The target is a nucleotidyltransferase domain-containing protein from a Spirochaetaceae bacterium.

Target sequence: MNWTAEDTREVAQRRLKKEAVRAAALEQRRSAAHEHAAKLAQEIGAADTTVRRIWGFGSVFDRRLRFREGSDIDLAVEGGSIVAWKMSQQSDWKIDWVELEEQDDSMLRSVQSAGVVLYER

Starting minibinder sequence: SLRRRLRREVAEIQEIHRRTVRSKIEKYAGAPPRRLRRVLRAAERFFLRQLRELIRNYERAAA

Predicted starting complex, target first:
Amino acid sequence: MNWTAEDTREVAQRRLKKEAVRAAALEQRRSAAHEHAAKLAQEIGAADTTVRRIWGFGSVFDRRLRFREGSDIDLAVEGGSIVAWKMSQQSDWKIDWVELEEQDDSMLRSVQSAGVVLYER
Amino acid sequence: SLRRRLRREVAEIQEIHRRTVRSKIEKYAGAPPRRLRRVLRAAERFFLRQLRELIRNYERAAA
């Protein structure tokens, strides 16, 4: 039994379908991360009056970056105290909490140019 | 007492800082060493700022 051109096409189509299913699952996960981060940012801003602004950045919020199953949520804060930090640590998601006042100008510019504002006082 | 409260709050921010350092090392272990160093220095600056504020608040309460 010889391998036909139709057999090759069928294998390729099954691979493409599996890839599409994986991509859809990753997009669902990215969307869930985005929704969680936005809700959390609002809760943090309400609880910690020293927070001025919270940005989402990284692969969850920047579609030019590759989102992967192991990707964390990148959140950057202007202002904030121990209260905001504690709340970020209590999430079931892995959150990289970044205090913008402590970052260099390169990081600050990157977040402010490509990030999404999730909370603003 | 004020002194006991200060000790408890210092212990809390020390624990928070320890967890932050661990998390940053895990995330940036594969990054260039300069990037890990900058991230750890930022975490340290935040911790020291919180400690100074805590001490300042203690001094106000004791005055």
């Amino acid at each position: 039994m010889n391998w036909t051109a139709e057999d090759t096409r069928e294998v390729a189509q099954r691979r493409l379908k599996k890839e599409a299913v994986r991509a859809a699952a990753l997009e669902q996960r990215r969307s869930a991360a985005h929704e969680h981060a936005a809700k959390l940012a609002q809760e943090i801003g309400a609880a910690d009056t020293t927070v001025r602004r919270i940005w989402g950045f990284g692969s969850v919020f920047d579609r030019r970056l590759r989102f992967r199953e192991g990707s964390d949520i990148d959140l950057a804060v202007e202002g904030g105290s121990i209260v905001a930090w504690k709340m970020s640590q209590q999430s079931d998601w892995k959150i990289d909490w970044v205090e913008l006042e402590e970052q260099d100008d390169s990081m600050l510019r990157s977040v402010q140019s490509a990030g999404v504002v999730l909370y603003e006082r | 007492s004020l002194r006991r409260r200060l000790r408890r709050e210092v212990a809390e921010i020390q624990e928070i800082h320890r967890r932050t350092v661990r998390s940053k090392i895990e995330k940036y272990a594969g990054a260039p060493p300069r990037r890990l160093r900058r991230v750890l220095r930022a975490a340290e600056r935040f911790f020291l700022r919180q400690l100074r504020e805590l001490i300042r608040n203690y001094e106000r309460a004791a005055a």

Every structure and effect described here comes from computational prediction, not measurement.

## Variant 1

Q: The binder's Glu12 forms a salt bridge with target Lys86, and its Tyr28 hydrogen-bonds to target Asp96. What happens with tyrosine in place of Glu12 and phenylalanine in place of Tyr28?

A: The pair is predicted to be neutral, so the starting design remains the running best. Tyr12 rests against Lys86, while Phe28 makes no lasting contact. Both original polar links appear dispensable.

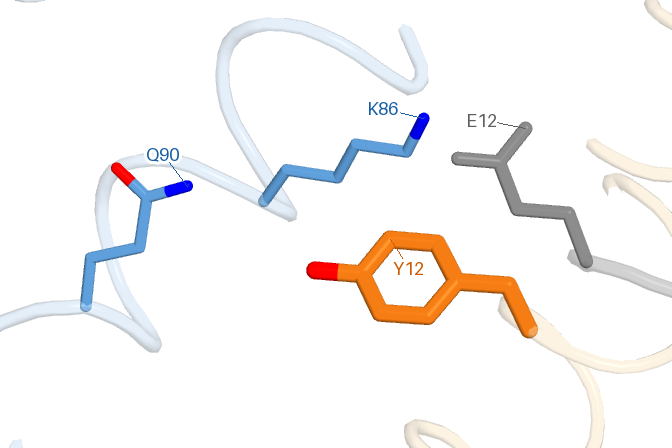
Tyrosine in place of Glu12 near target Lys86 and Gln90, with the old side chain gray, the new orange and target residues blue. Throughout, dashed lines are the polar contacts of just the one model drawn; some don't hold up in repeat predictions, and the text doesn't count them.

## Variant 2

Q: Phe46, on the binder's second helix, lies against target Trp85 and Glu99. What does proline in its place do?

A: The mutation is predicted to be deleterious and is dropped. No reliable bound arrangement emerges, probably because proline lacks a backbone amide hydrogen and disrupts the helix.

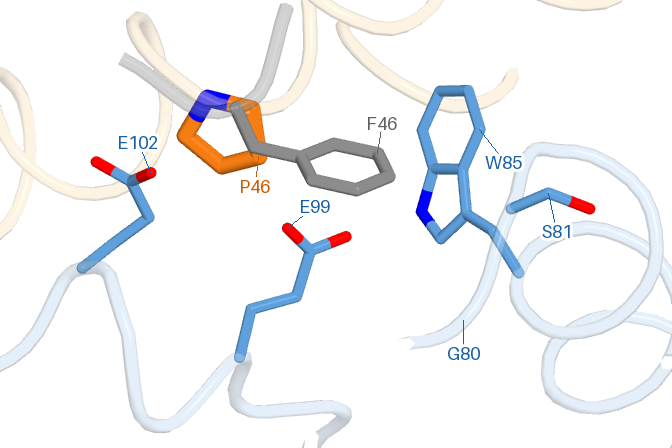
Proline in place of Phe46, with target Trp85 and Glu99.

## Variant 3

Q: Lys24, on the binder's first helix, pairs with target Asp96 and hydrogen-bonds to the backbone of target Trp97. How does tryptophan in its place fare?

A: It is predicted to be strongly deleterious and is discarded. The binder's placement becomes uncertain. A bulky, uncharged ring presumably cannot replace a positive charge beside this acidic strand.

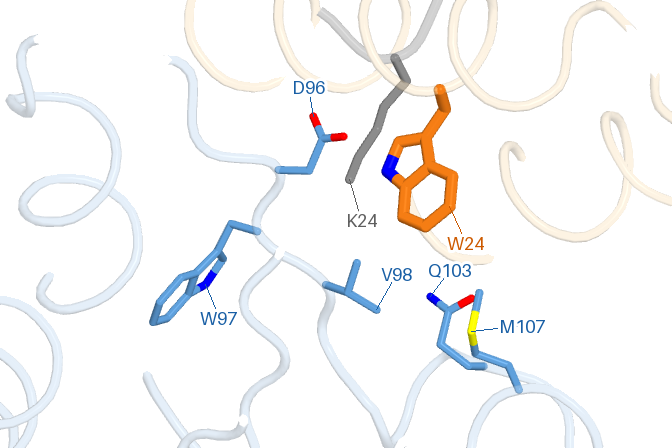
Tryptophan in place of Lys24, with target Asp96 and Trp97.

## Variant 4

Q: The binder's Gln50 touches target Ile82. What follows from tyrosine in its place?

A: The predicted effect is neutral, and the running best stands. Tyr50 spreads across target Ser81, Ile82 and Trp85, but binder Ala42 and Arg49 lose their contacts with target Glu102. Gain and loss may cancel.

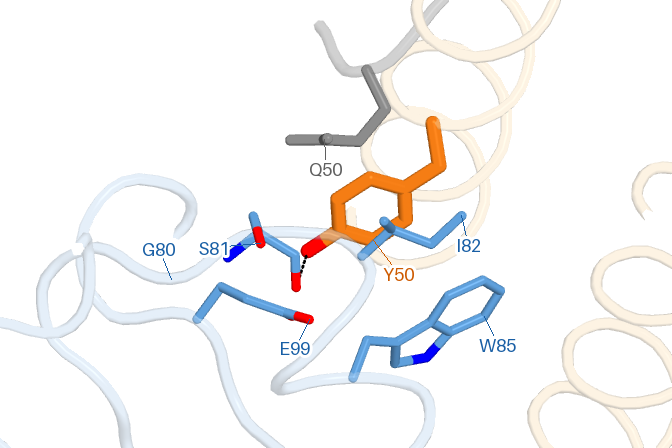
Tyrosine in place of Gln50, with target Ser81, Ile82 and Trp85.

## Variant 5

Q: The binder's Ile16 sits against target Trp85 and Lys86, while its Arg45 grazes target Glu102. What about valine in place of Ile16 and glutamate in place of Arg45?

A: Together they are predicted to be strongly deleterious, and neither is kept. The complex cannot be modelled reliably. Repulsion between Glu45 and Glu102 is plausible, though this variant alone cannot separate the mutations.

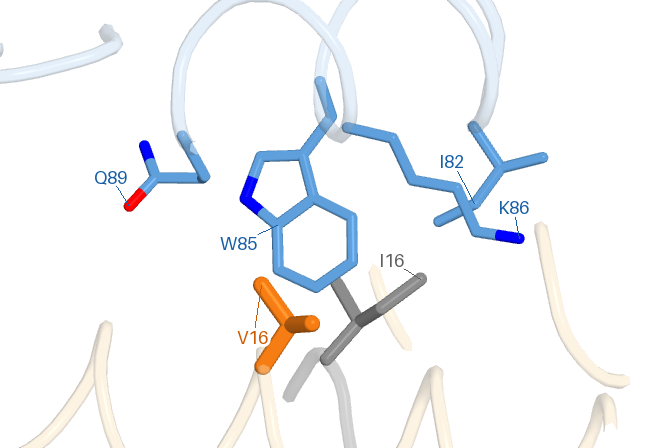
Valine in place of Ile16, with target Trp85 and Lys86.

## Variant 6

Q: The binder's Arg49 makes a salt bridge with target Glu102. What is the effect of histidine in its place?

A: Histidine is predicted to be deleterious and is set aside, with no dependable pose. Shorter and mostly uncharged, it probably cannot sustain the salt bridge.

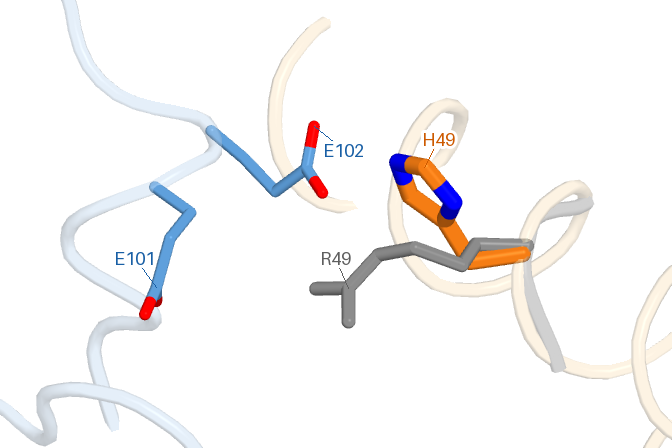
Histidine in place of Arg49, overlaid on the earlier pose near target Glu101 and Glu102.

## Variant 7

Q: The binder's Arg19 has no regular target contact, and its Arg45 only brushes target Glu102. What comes of phenylalanine in place of Arg19 and tyrosine in place of Arg45?

A: A strongly deleterious effect is predicted, leaving the running best unchanged. The binder finds no clear position. Such sparse original contacts do not explain this, though losing two positive charges near an acidic surface may matter.

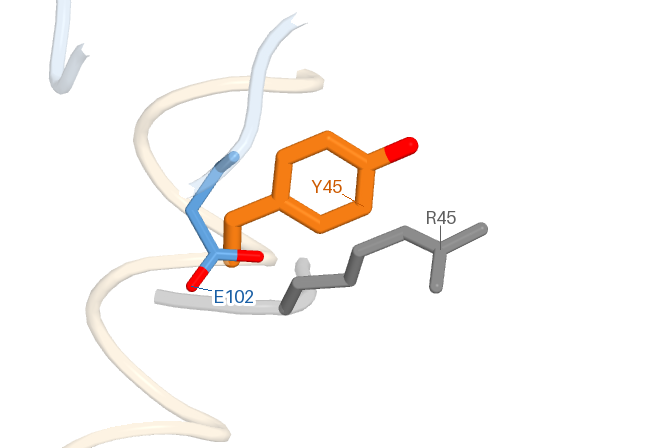
Tyrosine in place of Arg45, with target Glu102.

## Variant 8

Q: What does valine in place of binder Ile16, which touches target Trp85 and Lys86, do alone?

A: It is predicted to be neutral and is not carried forward. Val16 contacts target Ile82 and Trp85, and binder Arg19 now meets Trp85 too. A smaller hydrophobic residue seems sufficient, which points to Glu45 as the main problem in variant 5.

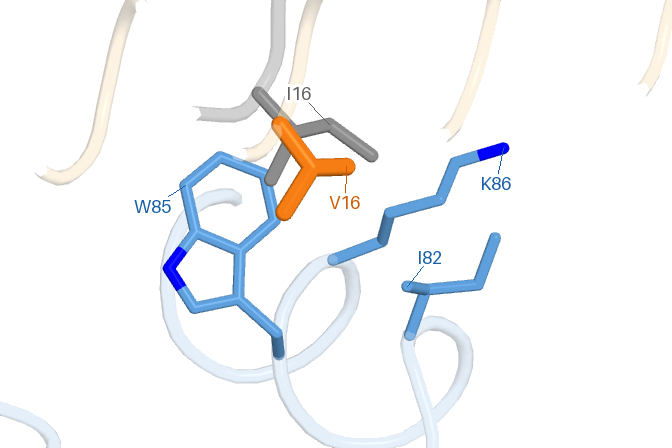
Valine in place of Ile16, with target Ile82, Trp85 and Lys86.

## Variant 9

Q: How does the design respond to asparagine in place of binder Phe46, the ring against target Trp85 and Glu99?

A: This mutation is predicted to be beneficial and becomes part of the running best. Asn46 gives up Trp85 but stays against Glu99 and hydrogen-bonds to it. A compact side chain may fit beside that carboxylate more easily than an aromatic ring.

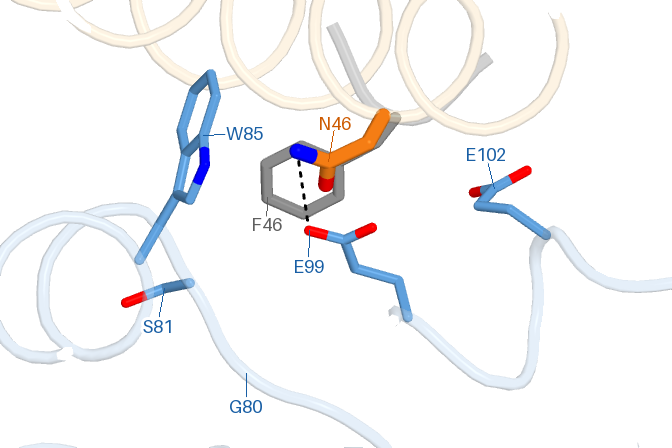
Asparagine in place of Phe46, with target Trp85 and Glu99.

## Variant 10

Q: Binder Lys24 still engages target Asp96 and the backbone of target Trp97. What happens with glutamate in its place?

A: The charge reversal is predicted to be strongly deleterious and is rejected. No trustworthy pose remains. Glutamate likely repels Asp96, and together with the tryptophan result this suggests that position 24 needs its positive charge.

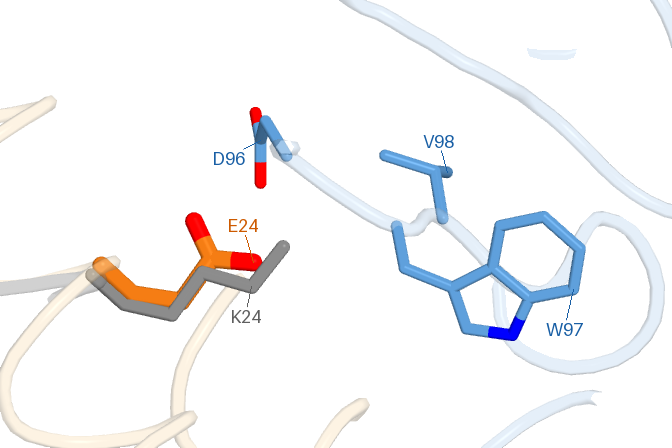
Glutamate in place of Lys24, overlaid on the earlier pose near target Asp96 and Trp97.

## Variant 11

Q: Binder Gln50 now touches target Ser81 and Trp85 and hydrogen-bonds to the backbone of target Ile82. What does lysine in its place do?

A: Lysine is predicted to be beneficial, giving a new running best. It lies along all three residues, and binder Glu53 gains contacts with Ser81 and Ile82, including a backbone hydrogen bond. Binder Lys24 loses its bond to target Trp97. Lysine's hydrocarbon stem probably suits this patch, while its charge complements nearby acids.

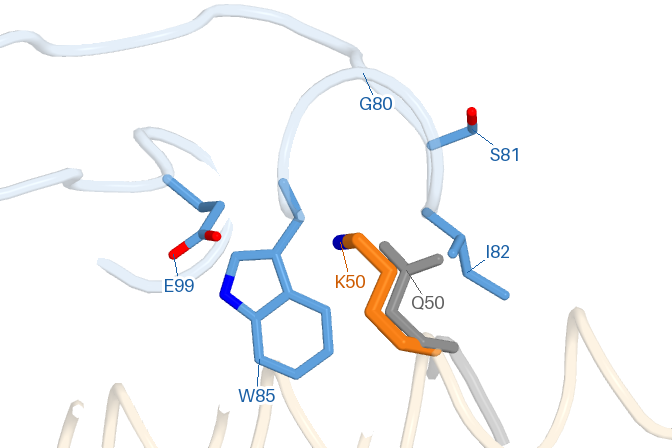
Lysine in place of Gln50, with target Ser81, Ile82 and Trp85.

## Variant 12

Q: Binder Lys27 forms salt bridges with target Asp72, Asp74 and Asp96, and binder Asn46 hydrogen-bonds to target Glu99. What about arginine in place of Lys27 and leucine in place of Asn46?

A: The combination is predicted to be beneficial, and both mutations join the running best. Arg27 pairs only with Asp72, which binder Lys24 now also reaches. Leu46 nestles against target Trp85, Trp97 and Glu99. Hydrophobic contact with two tryptophans could explain the gain, but this variant does not isolate it.

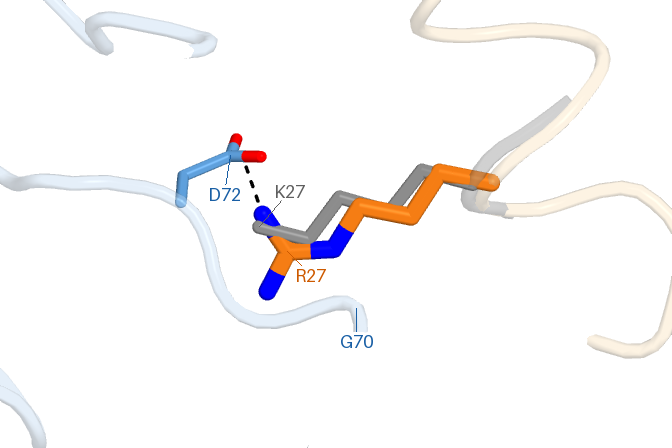
Arginine in place of Lys27 near target Gly70 and Asp72, with the old binder overlaid on the new pose.

## Variant 13

Q: Binder Arg27 leans on target Asp72 and forms a salt bridge with it. What changes with lysine back in its place?

A: The reversal is predicted to be neutral, so Arg27 stays. Lys27 keeps that salt bridge, though binder Ser23 leaves target Lys94. Either positive residue appears to serve, implying that Leu46 supplies most of the previous gain.

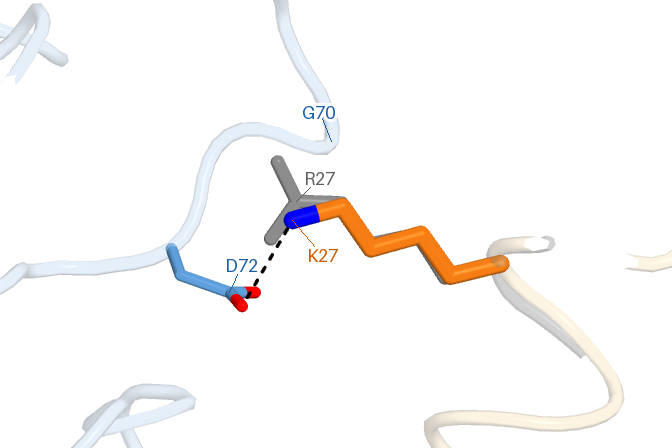
Lysine in place of Arg27, with target Gly70 and Asp72.

## Variant 14

Q: Binder Ile13 touches target Trp85. Binder Lys50 lies against target Ile82 and Trp85 and now pairs with target Glu99. How do valine in place of Ile13 and leucine in place of Lys50 fare?

A: They are predicted to be strongly deleterious and are dropped. Val13 still meets Trp85, and Leu50 covers target Ser81, Ile82 and Trp85, but cannot pair with Glu99. Binder Leu46 also loses target Trp97. These losses may be responsible, although Val13 could contribute.

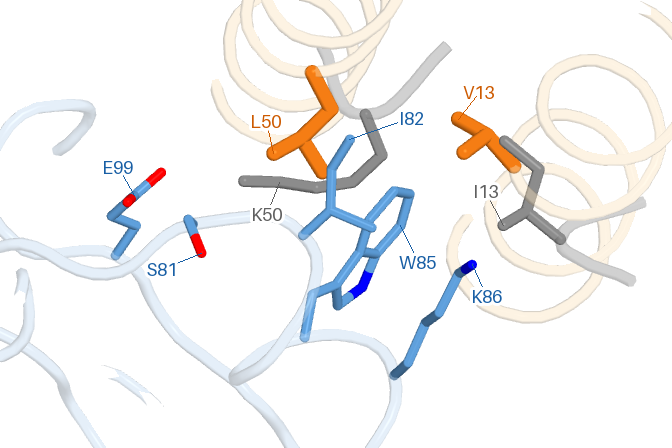
Leucine in place of Lys50 and valine in place of Ile13, with target Ile82, Trp85 and Glu99.

## Variant 15

Q: Binder Glu9 hardly reaches target Lys86, while binder Lys50 contacts target Ile82, Trp85 and Glu99. What follows from alanine in place of Glu9 and arginine in place of Lys50?

A: The prediction is strongly deleterious, and the running best holds. Ala9 has no stable contact. Arg50 retains the Glu99 salt bridge and hydrogen-bonds to the backbone of target Gly80, yet binder Leu46 loses target Trp97 and binder Lys24 loses target Asp72. Arginine's larger head may disturb the fit, but Ala9's share is unknown.

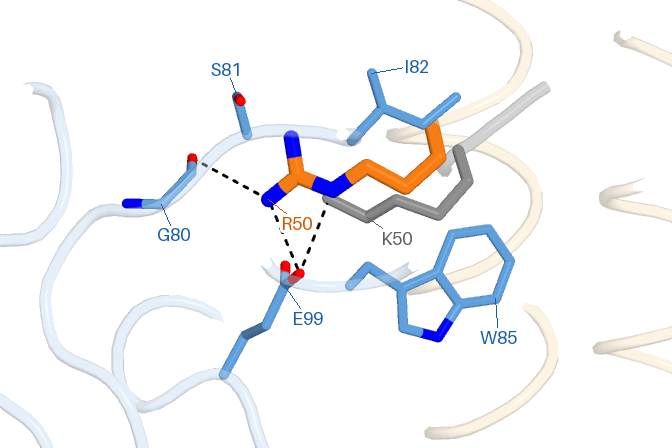
Arginine in place of Lys50, with target Gly80, Trp85 and Glu99.

## Variant 16

Q: Binder Leu46 sits against target Trp85, Trp97 and Glu99. What is the effect of tyrosine in its place?

A: Tyrosine is predicted to be strongly deleterious, so leucine stays. Tyr46 touches the same residues and adds a hydrogen bond to Trp97, but the salt bridges from binder Lys50 to Glu99 and binder Lys24 to target Asp72 disappear. As with phenylalanine, the ring may be too bulky here.

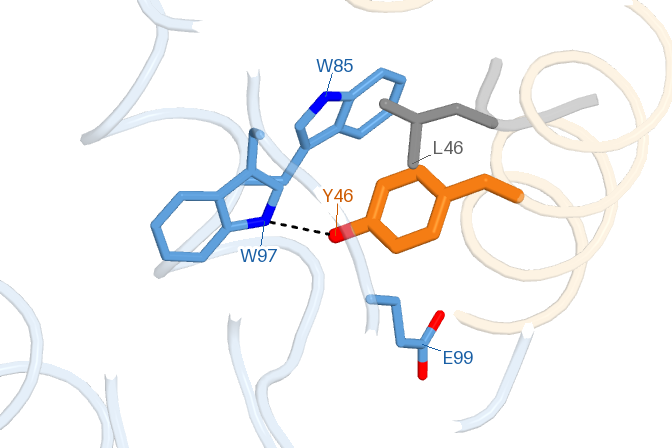
Tyrosine in place of Leu46, with target Trp85, Trp97 and Glu99.

## Variant 17

Q: Binder Lys50 rests on target Ile82 and Trp85 and pairs with target Glu99. What does valine in its place do?

A: Predicted to be strongly deleterious, this mutation is not kept. Val50 still touches Ile82 and Trp85, but the binder shifts and its Glu12 leaves target Lys86. Short and uncharged, valine cannot pair with Glu99, which suggests that hydrophobic contact alone is insufficient.

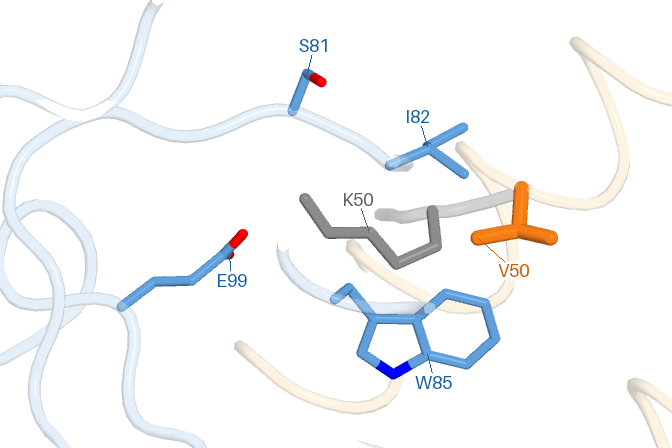
Valine in place of Lys50, with target Ile82, Trp85 and Glu99.

## What the target wants

The overall best is variant 12, with Arg27, Leu46 and Lys50. It is predicted to be far better than the starting design.

Final sequence: SLRRRLRREVAEIQEIHRRTVRSKIERYAGAPPRRLRRVLRAAERLFLRKLRELIRNYERAAA

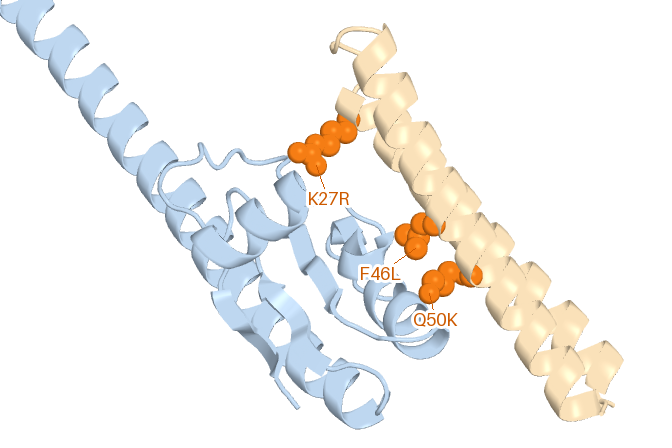
The final complex, with the target pale blue, the binder pale orange and its mutated side chains as orange spheres.

The predictions favor hydrophobic cover for target Ile82 and Trp85, supplied by binder Ile13, Ile16, Leu46, Leu54 and the stem of Lys50. Position 16 tolerates valine. Position 46 does best with leucine, which also reaches target Trp97, and less well with aromatic rings or proline.

Around this patch, they favor positive charges facing the target's acids: binder Lys24 against Asp72 and Asp96, arginine or lysine at binder position 27 against Asp72, and binder Arg49 and Lys50 against Glu99. Lysine is the best-supported choice at position 50, and Arg45 seems worth keeping near target Glu102.

The predictions argue against tryptophan or glutamate at binder position 24, histidine at 49, valine at 50 and probably glutamate at 45. Extra local contacts bring no predicted benefit when, as with Tyr46, they come at the expense of neighboring salt bridges.